Substitutions in a minibinder against an SRPBCC domain-containing protein

The target is an SRPBCC domain-containing protein from a Chloroflexota bacterium.

Target sequence, possibly one domain of the protein: MRSVITKQVTISRPIEQVWDALVDAASIAAWQGGGEVKSNARVGGRYAIFDGATTGKFTLVERPARLTYTWRQDNWEAAWPDSVVSWRLVAKGQGTVVRLRHQRLPNQEEFDGHASGWDEYFLHPMKEWLESRPPAAARSPVRRRRPAPKRSSV

Starting binder sequence: MSIKKNLPESFTEEERALAEKLAKADRSVTDADVERLFEALKKHMPGVDEALFAQLKAEYLRRRAASGGAGSNTLSVFMRLALRRLAEAQQ

Structure prediction before any mutation:
Amino acid sequence: MRSVITKQVTISRPIEQVWDALVDAASIAAWQGGGEVKSNARVGGRYAIFDGATTGKFTLVERPARLTYTWRQDNWEAAWPDSVVSWRLVAKGQGTVVRLRHQRLPNQEEFDGHASGWDEYFLHPMKEWLESRPPAAARSPVRRRRPAPKRSSV
Amino acid sequence: MSIKKNLPESFTEEERALAEKLAKADRSVTDADVERLFEALKKHMPGVDEALFAQLKAEYLRRRAASGGAGSNTLSVFMRLALRRLAEAQQ
């Protein structure tokens, strides 16, 4: 059995925006397709994503480049230890190279499910969401939220 | 966080338990359970296009077959997102 899932994607957005998509609860909720998200991205903080299907604890938080946390599904046996997810981000040109390692999965079935699930439910949706947004961290959405008022001329 | 607000208020206790069983991808889930849940959803959500139920059920079953029928995180995530999509379409 392979013991480590590795993934790499390039996202055409600045490293700070990519980092925020990994850890910011509102951002995660947006790209995962809605639902409640908890994310307290500091060592010892906890997170819950995919409506609580996945939970864990941050063990390394070095913004904007390195992030490690534990990872457990809510249907795993209590006796199974948590798995470990590690992220490394590297700025490259105007984009970011994102590397993922997922270690200590409990069995082949979970390995196979996560190997495809990372692409489908996490990496591809997050990349698409980020790339649909303004590219620079210094660019707050221009005039967003403040839609042109439906002002009568009075 | 819970799937409860995405389920029809008219669901029985048995139907709610079935939905929770699939949302957790419980290893005891059977093909009959999947059929029963999607039929119950369709019965209780008349405002939703029947094509959407068929699409989501077919995709769930494809993922289930690929996983050997056992519980997996992709089935759990898919089911939760499907229930949210159906609840939004009912609105």

All structures and binding effects described here are computed predictions, and none has been measured.

1. With T74->E in place, the binder plausibly binds the target worse than the starting design. Binder T74, in helix 4, rests against the ring of target Y121. The glutamate variant has no reliable bound arrangement, so its contacts cannot be read. One reasonable inference is that a longer, charged side chain is costly to bury against an aromatic ring. The starting design remains the incumbent, meaning the best design so far.

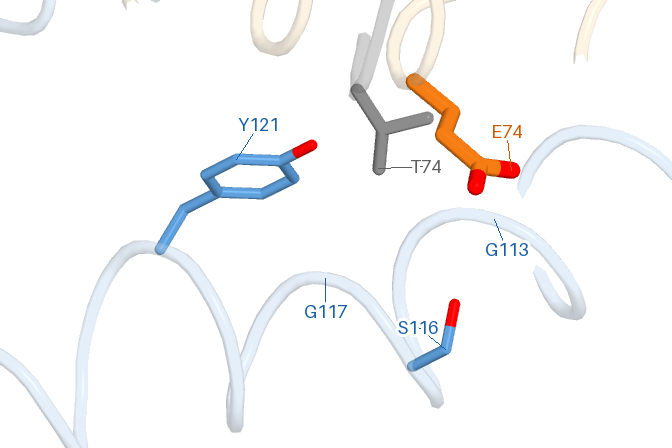
T74->E, with the old side chain in gray, the new one in orange, and target G113, S116, G117 and Y121 in blue. The close-ups each come from a single predicted structure, whose polar contacts are dashed; the discussion ignores those that don't recur across predictions.

2. For the M1->R variant, binding probably persists about unchanged. The binder's N-terminal methionine lies against target E36 and D51, whereas the arginine finds no lasting partner. Acidic neighbors might seem to invite a positive charge, but a chain end may be too mobile to hold a salt bridge. M1 stays.

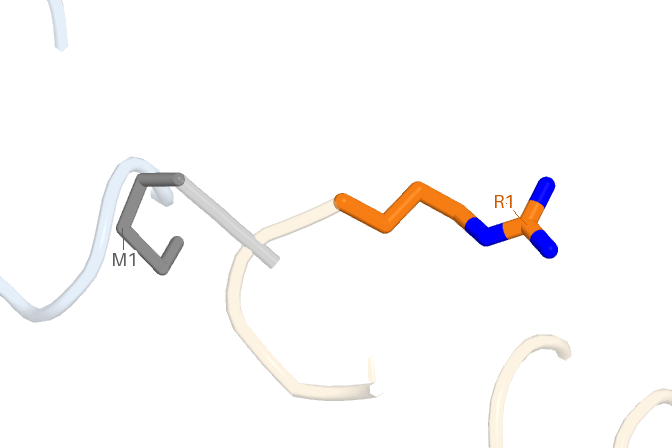
M1->R, with the old binder laid onto the new pose and no target residue near enough to be drawn.

3. In this model, A70->R appears to leave the binder no better or worse at binding. Binder A70, early in helix 4, only grazes target E109. Arginine makes fuller contact with that glutamate but forms no salt bridge, and the added contact may just offset the cost of restraining a long side chain. The substitution is not carried forward.

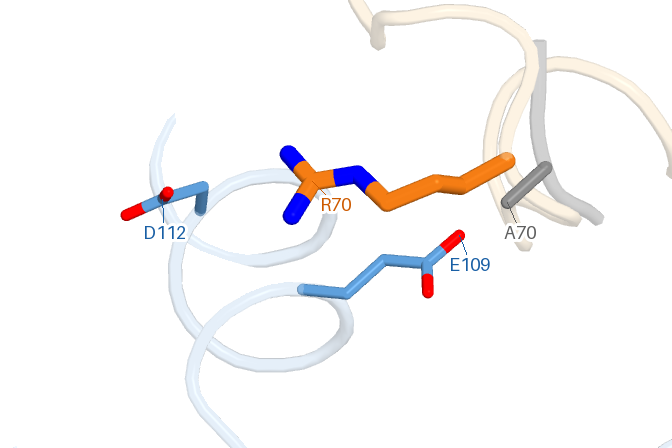
A70->R, shown with target E109 and D112.

4. A25->I is expected to lower affinity for the target. Binder A25 sits in a loop and makes a backbone hydrogen bond to target N75. With isoleucine there, the binder cannot be placed on the target with any certainty. A larger side chain adds nothing directly to a backbone bond, and a beta-branched one may crowd the site or alter the loop's shape. The incumbent keeps A25.

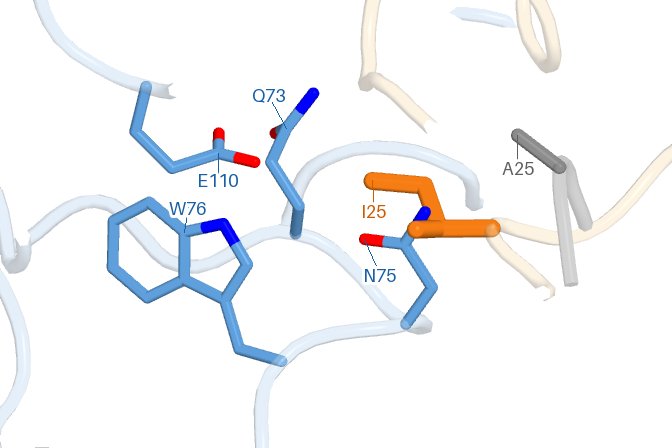
A25->I, with the variant laid onto the earlier design's pose, beside target Q73, N75, W76 and E110.

5. V77->A likely makes a poorer binder than the incumbent. Binder V77, in helix 4, nestles against target F50 and Y121, and the alanine variant yields no dependable complex. Removing two methyl groups presumably leaves a gap beside these aromatic rings and gives up useful hydrophobic burial. Valine stays.

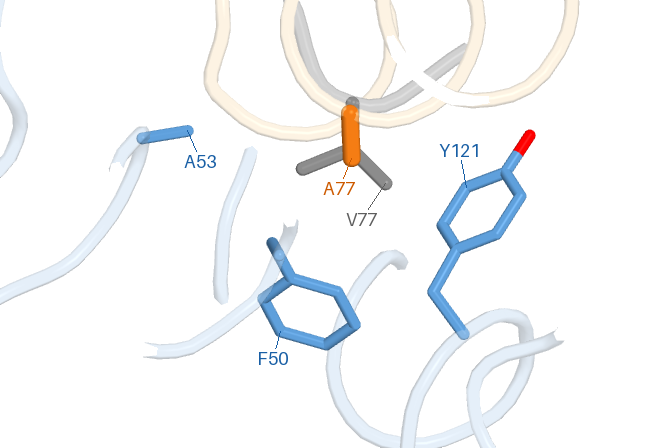
V77->A, shown with target F50, A53 and Y121.

6. With L81->Q, the modelled interaction gains a great deal of strength over the incumbent. Binder L81, in helix 4, leans on target Y121, while the glutamine hydrogen-bonds to the backbone of target Q32. Elsewhere on the helix, binder N73 gains contact with target G113 and a hydrogen bond to its backbone. Position 81 seems to lie where an aromatic surface meets exposed backbone, whose polar groups an amide can satisfy and leucine cannot. This variant becomes the incumbent.

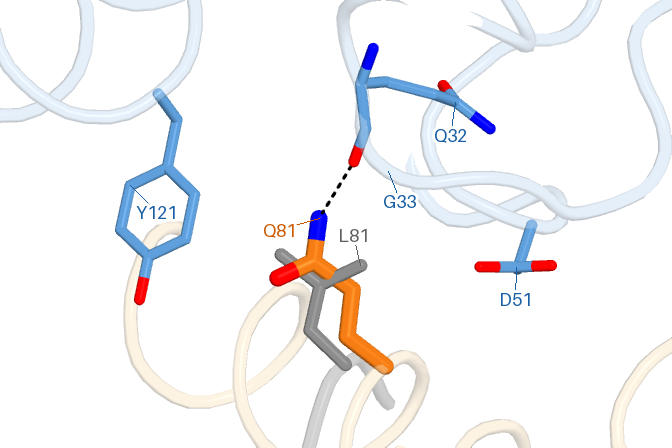
L81->Q, shown with target Q32, G33, D51 and Y121.

7. With G69->K added, the binder plausibly binds the target better. Binder G69, in the loop before helix 4, hardly reaches target E109, whereas lysine lies against it. The added surface and the positive charge near an acidic residue may both help, although no salt bridge appears. The gain comes despite the loss of the hydrogen bond from binder N73 to the backbone of target G113. The incumbent now carries G69->K + L81->Q.

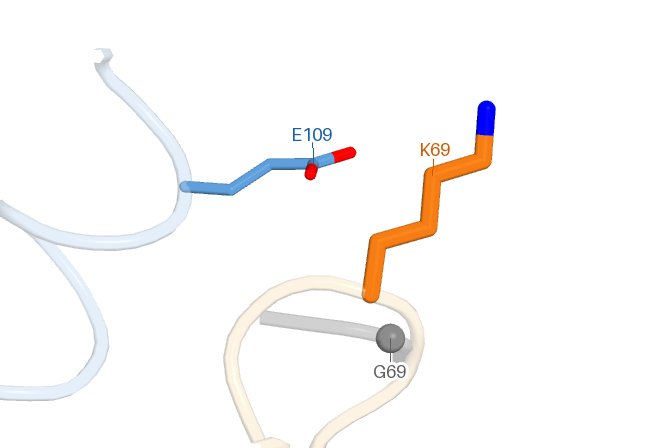
G69->K, shown with target E109.

8. For the V77->M variant, binding probably deteriorates sharply. Methionine touches target F50 and Y121 just as valine does, but its neighbors change. Binder S72 loses its hydrogen bond to target E110, binder R80 loses its bond to the backbone of target D51, and binder N73 trades packing against target Q73 for a hydrogen bond. The longer side chain may push helix 4 out of its seat. Together with the alanine trial, this suggests a space of about valine's size, and V77 is retained.

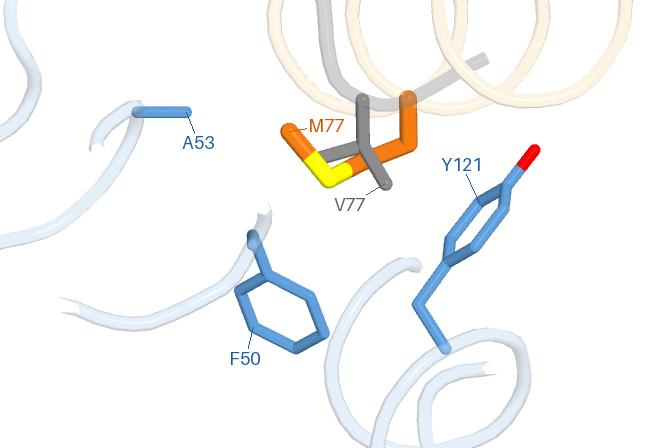
V77->M, shown with target F50, A53 and Y121.

9. In this model, R84->K appears to leave the binder much worse at binding. In the incumbent, R84 of helix 4 lies over target G34 and G35, hydrogen-bonds to the backbone of G33 and G34, and forms a salt bridge with D51. The lysine variant has no trustworthy placement. Positive charge alone is evidently not enough, perhaps because lysine lacks the flat guanidinium group that suits this glycine-rich loop. R84 stays.

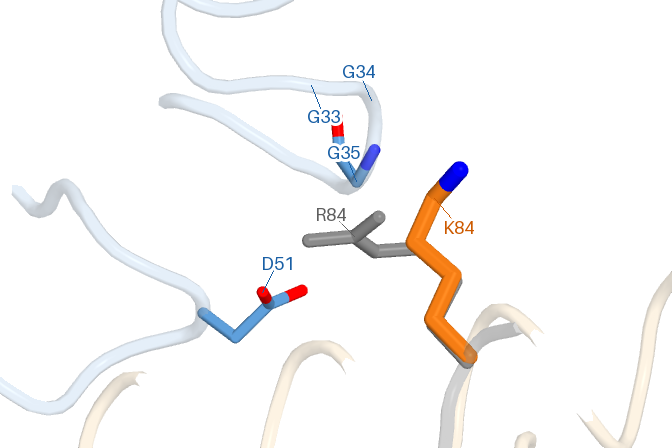
R84->K, with the variant laid onto the earlier design's pose, beside target G33, G34, G35 and D51.

10. R84->M is expected to lower affinity substantially. Methionine still covers target G34 and G35, but it makes neither the backbone hydrogen bonds nor the salt bridge. Binder R80 also stops packing against target D51, while binder K24 gains contact with target D74. A flexible, nonpolar chain seems a poor match for the loop's flat, polar peptide groups. The incumbent is unchanged.

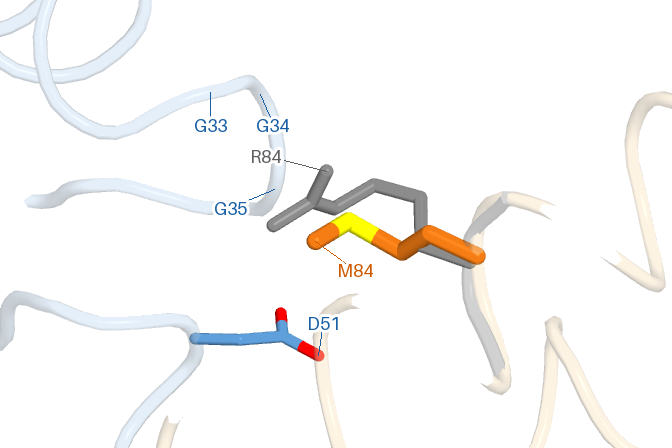
R84->M, shown with target G33, G34, G35 and D51.

11. N73->L likely gives a far poorer binder than the incumbent. Binder N73, in helix 4, sits against target Q73, G113 and H114, while leucine contacts F50, H114 and G117. Binder K69 loses touch with target E109, and new contacts appear from binder M1, A25 and R27 to target D51, N75 and W80, respectively. These changes do not readily explain so large a drop, though their spread hints that leucine's branched shape seats the binder differently. The substitution is dropped.

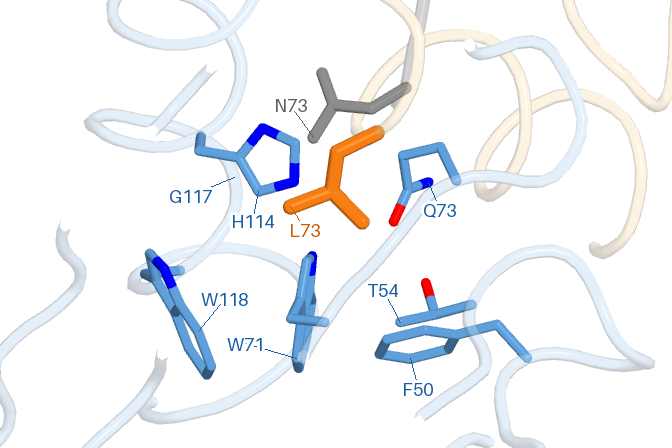
N73->L, shown with target F50, T54, W71, Q73, H114, G117 and W118.

12. With Q81->L, the computed interaction loses much of its strength against the incumbent. Binder Q81 at this stage both touches target Y121 and hydrogen-bonds to the backbone of Q32, and leucine keeps only the Y121 contact. Binder K69 and R80 also lose their packing against target E109 and D51, respectively, and binder E59 comes close to the like-charged target E120. The reversal supports trial 6, now with K69 present, so glutamine stays.

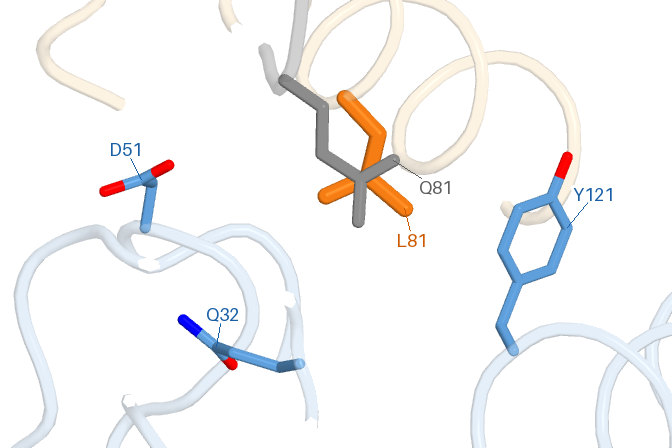
Q81->L, shown with target Q32, D51 and Y121.

13. With N73->F in place, the binder plausibly binds the target better. Phenylalanine keeps asparagine's contacts with target Q73 and H114, gives up G113, and reaches F50, W71 and G117. Binder K24 also settles against target D74. Since leucine fares badly here, hydrophobicity alone is an unlikely explanation. More probably, a flat ring has the shape and reach for this aromatic pocket, including W71, which leucine misses. The incumbent becomes G69->K + N73->F + L81->Q.

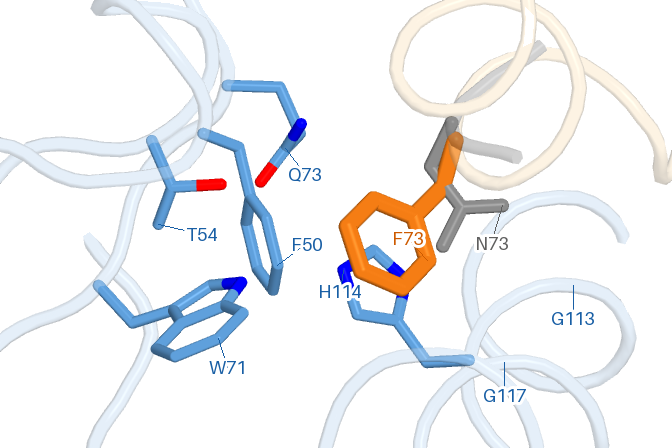
N73->F, shown with target F50, T54, W71, Q73, G113, H114 and G117.

14. For the R84->H variant, binding probably holds about steady. Histidine lacks arginine's salt bridge to target D51, but it rests on G34 and hydrogen-bonds to the backbone of G33 and G35. Binder S72 gains a backbone hydrogen bond to target N75. The salt bridge therefore looks dispensable, at least with F73 present and another flat, polar group against the loop. With no clear gain, the incumbent keeps R84.

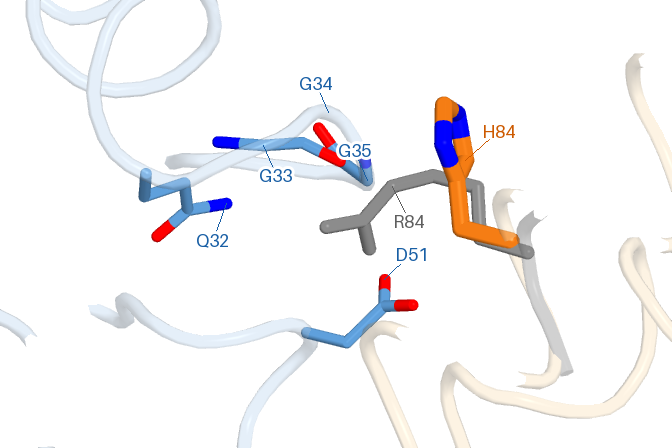
R84->H, shown with target Q32, G33, G34, G35 and D51.

15. In this model, F73->W appears to leave the binder worse at binding. Tryptophan retains all of phenylalanine's partners, reaches target W118 and hydrogen-bonds to target T54. However, binder Q81 loses its contact with target Y121. The larger ring may overfill the pocket and loosen the fit farther along helix 4, a reminder that more local contacts need not mean a better interface. F73 stays.

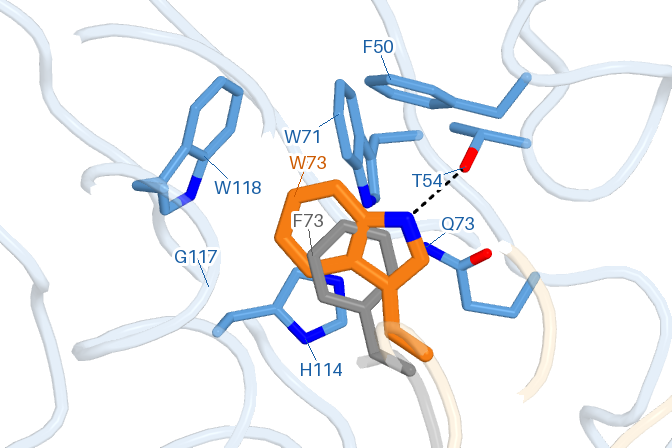
F73->W, shown with target F50, T54, W71, Q73, H114, G117 and W118.

16. R84->Y is expected to leave affinity roughly intact. Tyrosine lies along target G33, G34 and G35 without arginine's hydrogen bonds or salt bridge. Binder S72 gains a backbone hydrogen bond to target N75, while binder K5 loses its packing against target E36. Arginine, histidine and tyrosine share a planar group that lysine and methionine lack, so lying flat on the glycines may be what matters most. The comparison is imperfect, because the lysine and methionine trials precede F73. The incumbent again keeps R84.

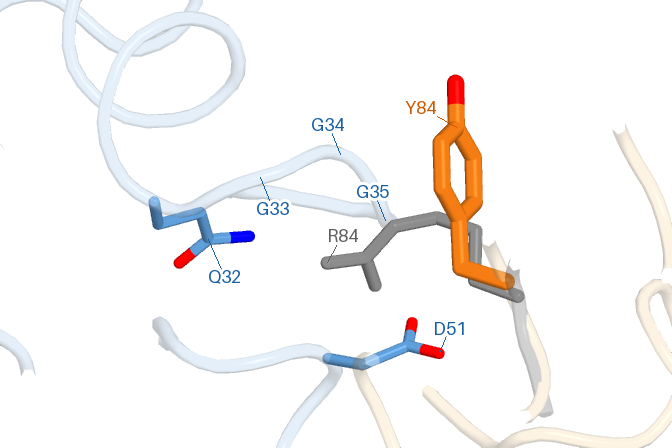
R84->Y, shown with target Q32, G33, G34, G35 and D51.

17. S76->A likely produces a poorer binder than the incumbent. Binder S76, in helix 4, only brushes target A53, and alanine has no consistent contact with the target. So small a change in contacts does not explain the result. Serine is retained.

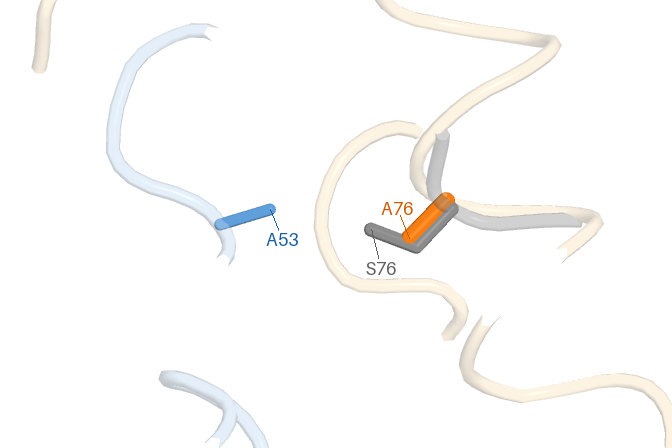
S76->A, shown with target A53.

18. With R63->L, the predicted interaction is far weaker than the incumbent's. Binder R63 reaches from helix 3 to form a salt bridge with target E120 and a hydrogen bond with Y121. Leucine can make neither and only skims Y121. Binder K5 and A70 also lose their packing against target E36 and D112, respectively. The site seems to call for a long, positively charged hydrogen-bond donor, and R63 stays.

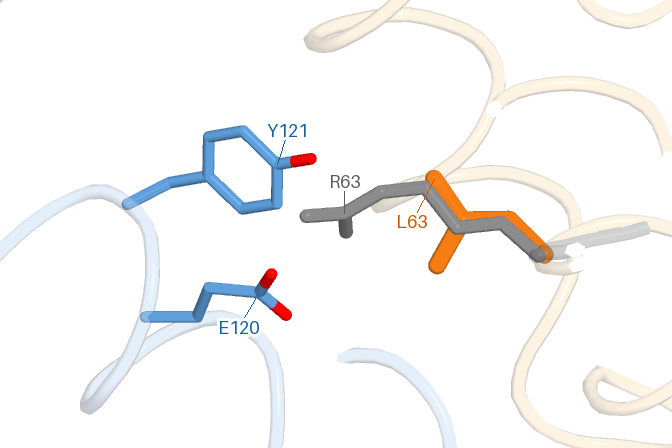
R63->L, shown with target E120 and Y121.

The best design overall carries G69->K + N73->F + L81->Q. It is predicted to bind far better than the starting design, and its interface is modelled with confidence.

Final binder sequence: MSIKKNLPESFTEEERALAEKLAKADRSVTDADVERLFEALKKHMPGVDEALFAQLKAEYLRRRAASGKAGSFTLSVFMRQALRRLAEAQQ

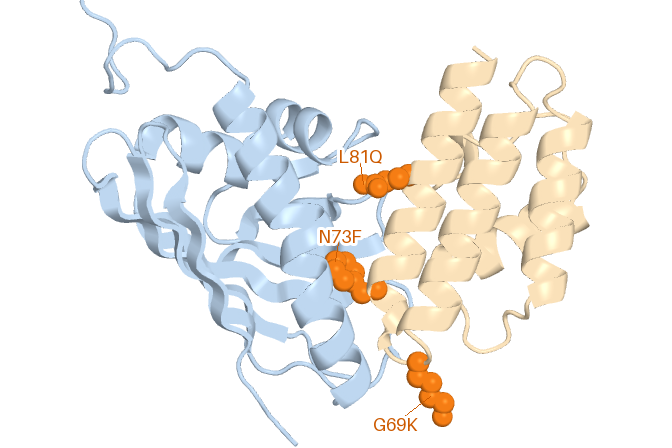
The whole final complex, with the target in pale blue, the binder in pale orange, and the side chains that differ from the start as orange spheres.

For this target, the predictions favor an interface carried mainly by binder helix 4, with closely sized side chains against the target's aromatic residues. Position 73 does best with phenylalanine in the pocket around target F50, W71 and H114, and position 77 with valine against F50 and Y121. Position 81 favors glutamine, which reaches the backbone of target Q32. Position 84 appears to need a planar group against the target's G33 to G35 loop, with arginine, histidine and tyrosine about equal.

Around that core, the predictions favor arginine at binder position 63, facing target E120 and Y121, and lysine at 69, beside target E109. They also favor keeping the small binder residues A25, T74 and S76, though each is compared with only one alternative. Binder K5, R27 and R80 form modelled salt bridges with target E36, E109 and D74, respectively, but no trial tests their importance.

The predictions argue against leucine or tryptophan at binder position 73, shrinking or lengthening V77, glutamate at 74, isoleucine at 25, alanine at 76, leucine at 63 or 81, and lysine or methionine at 84. Simply adding positive charge near the target's acidic residues is not enough either, since arginine at 1 or 70 brings no expected gain.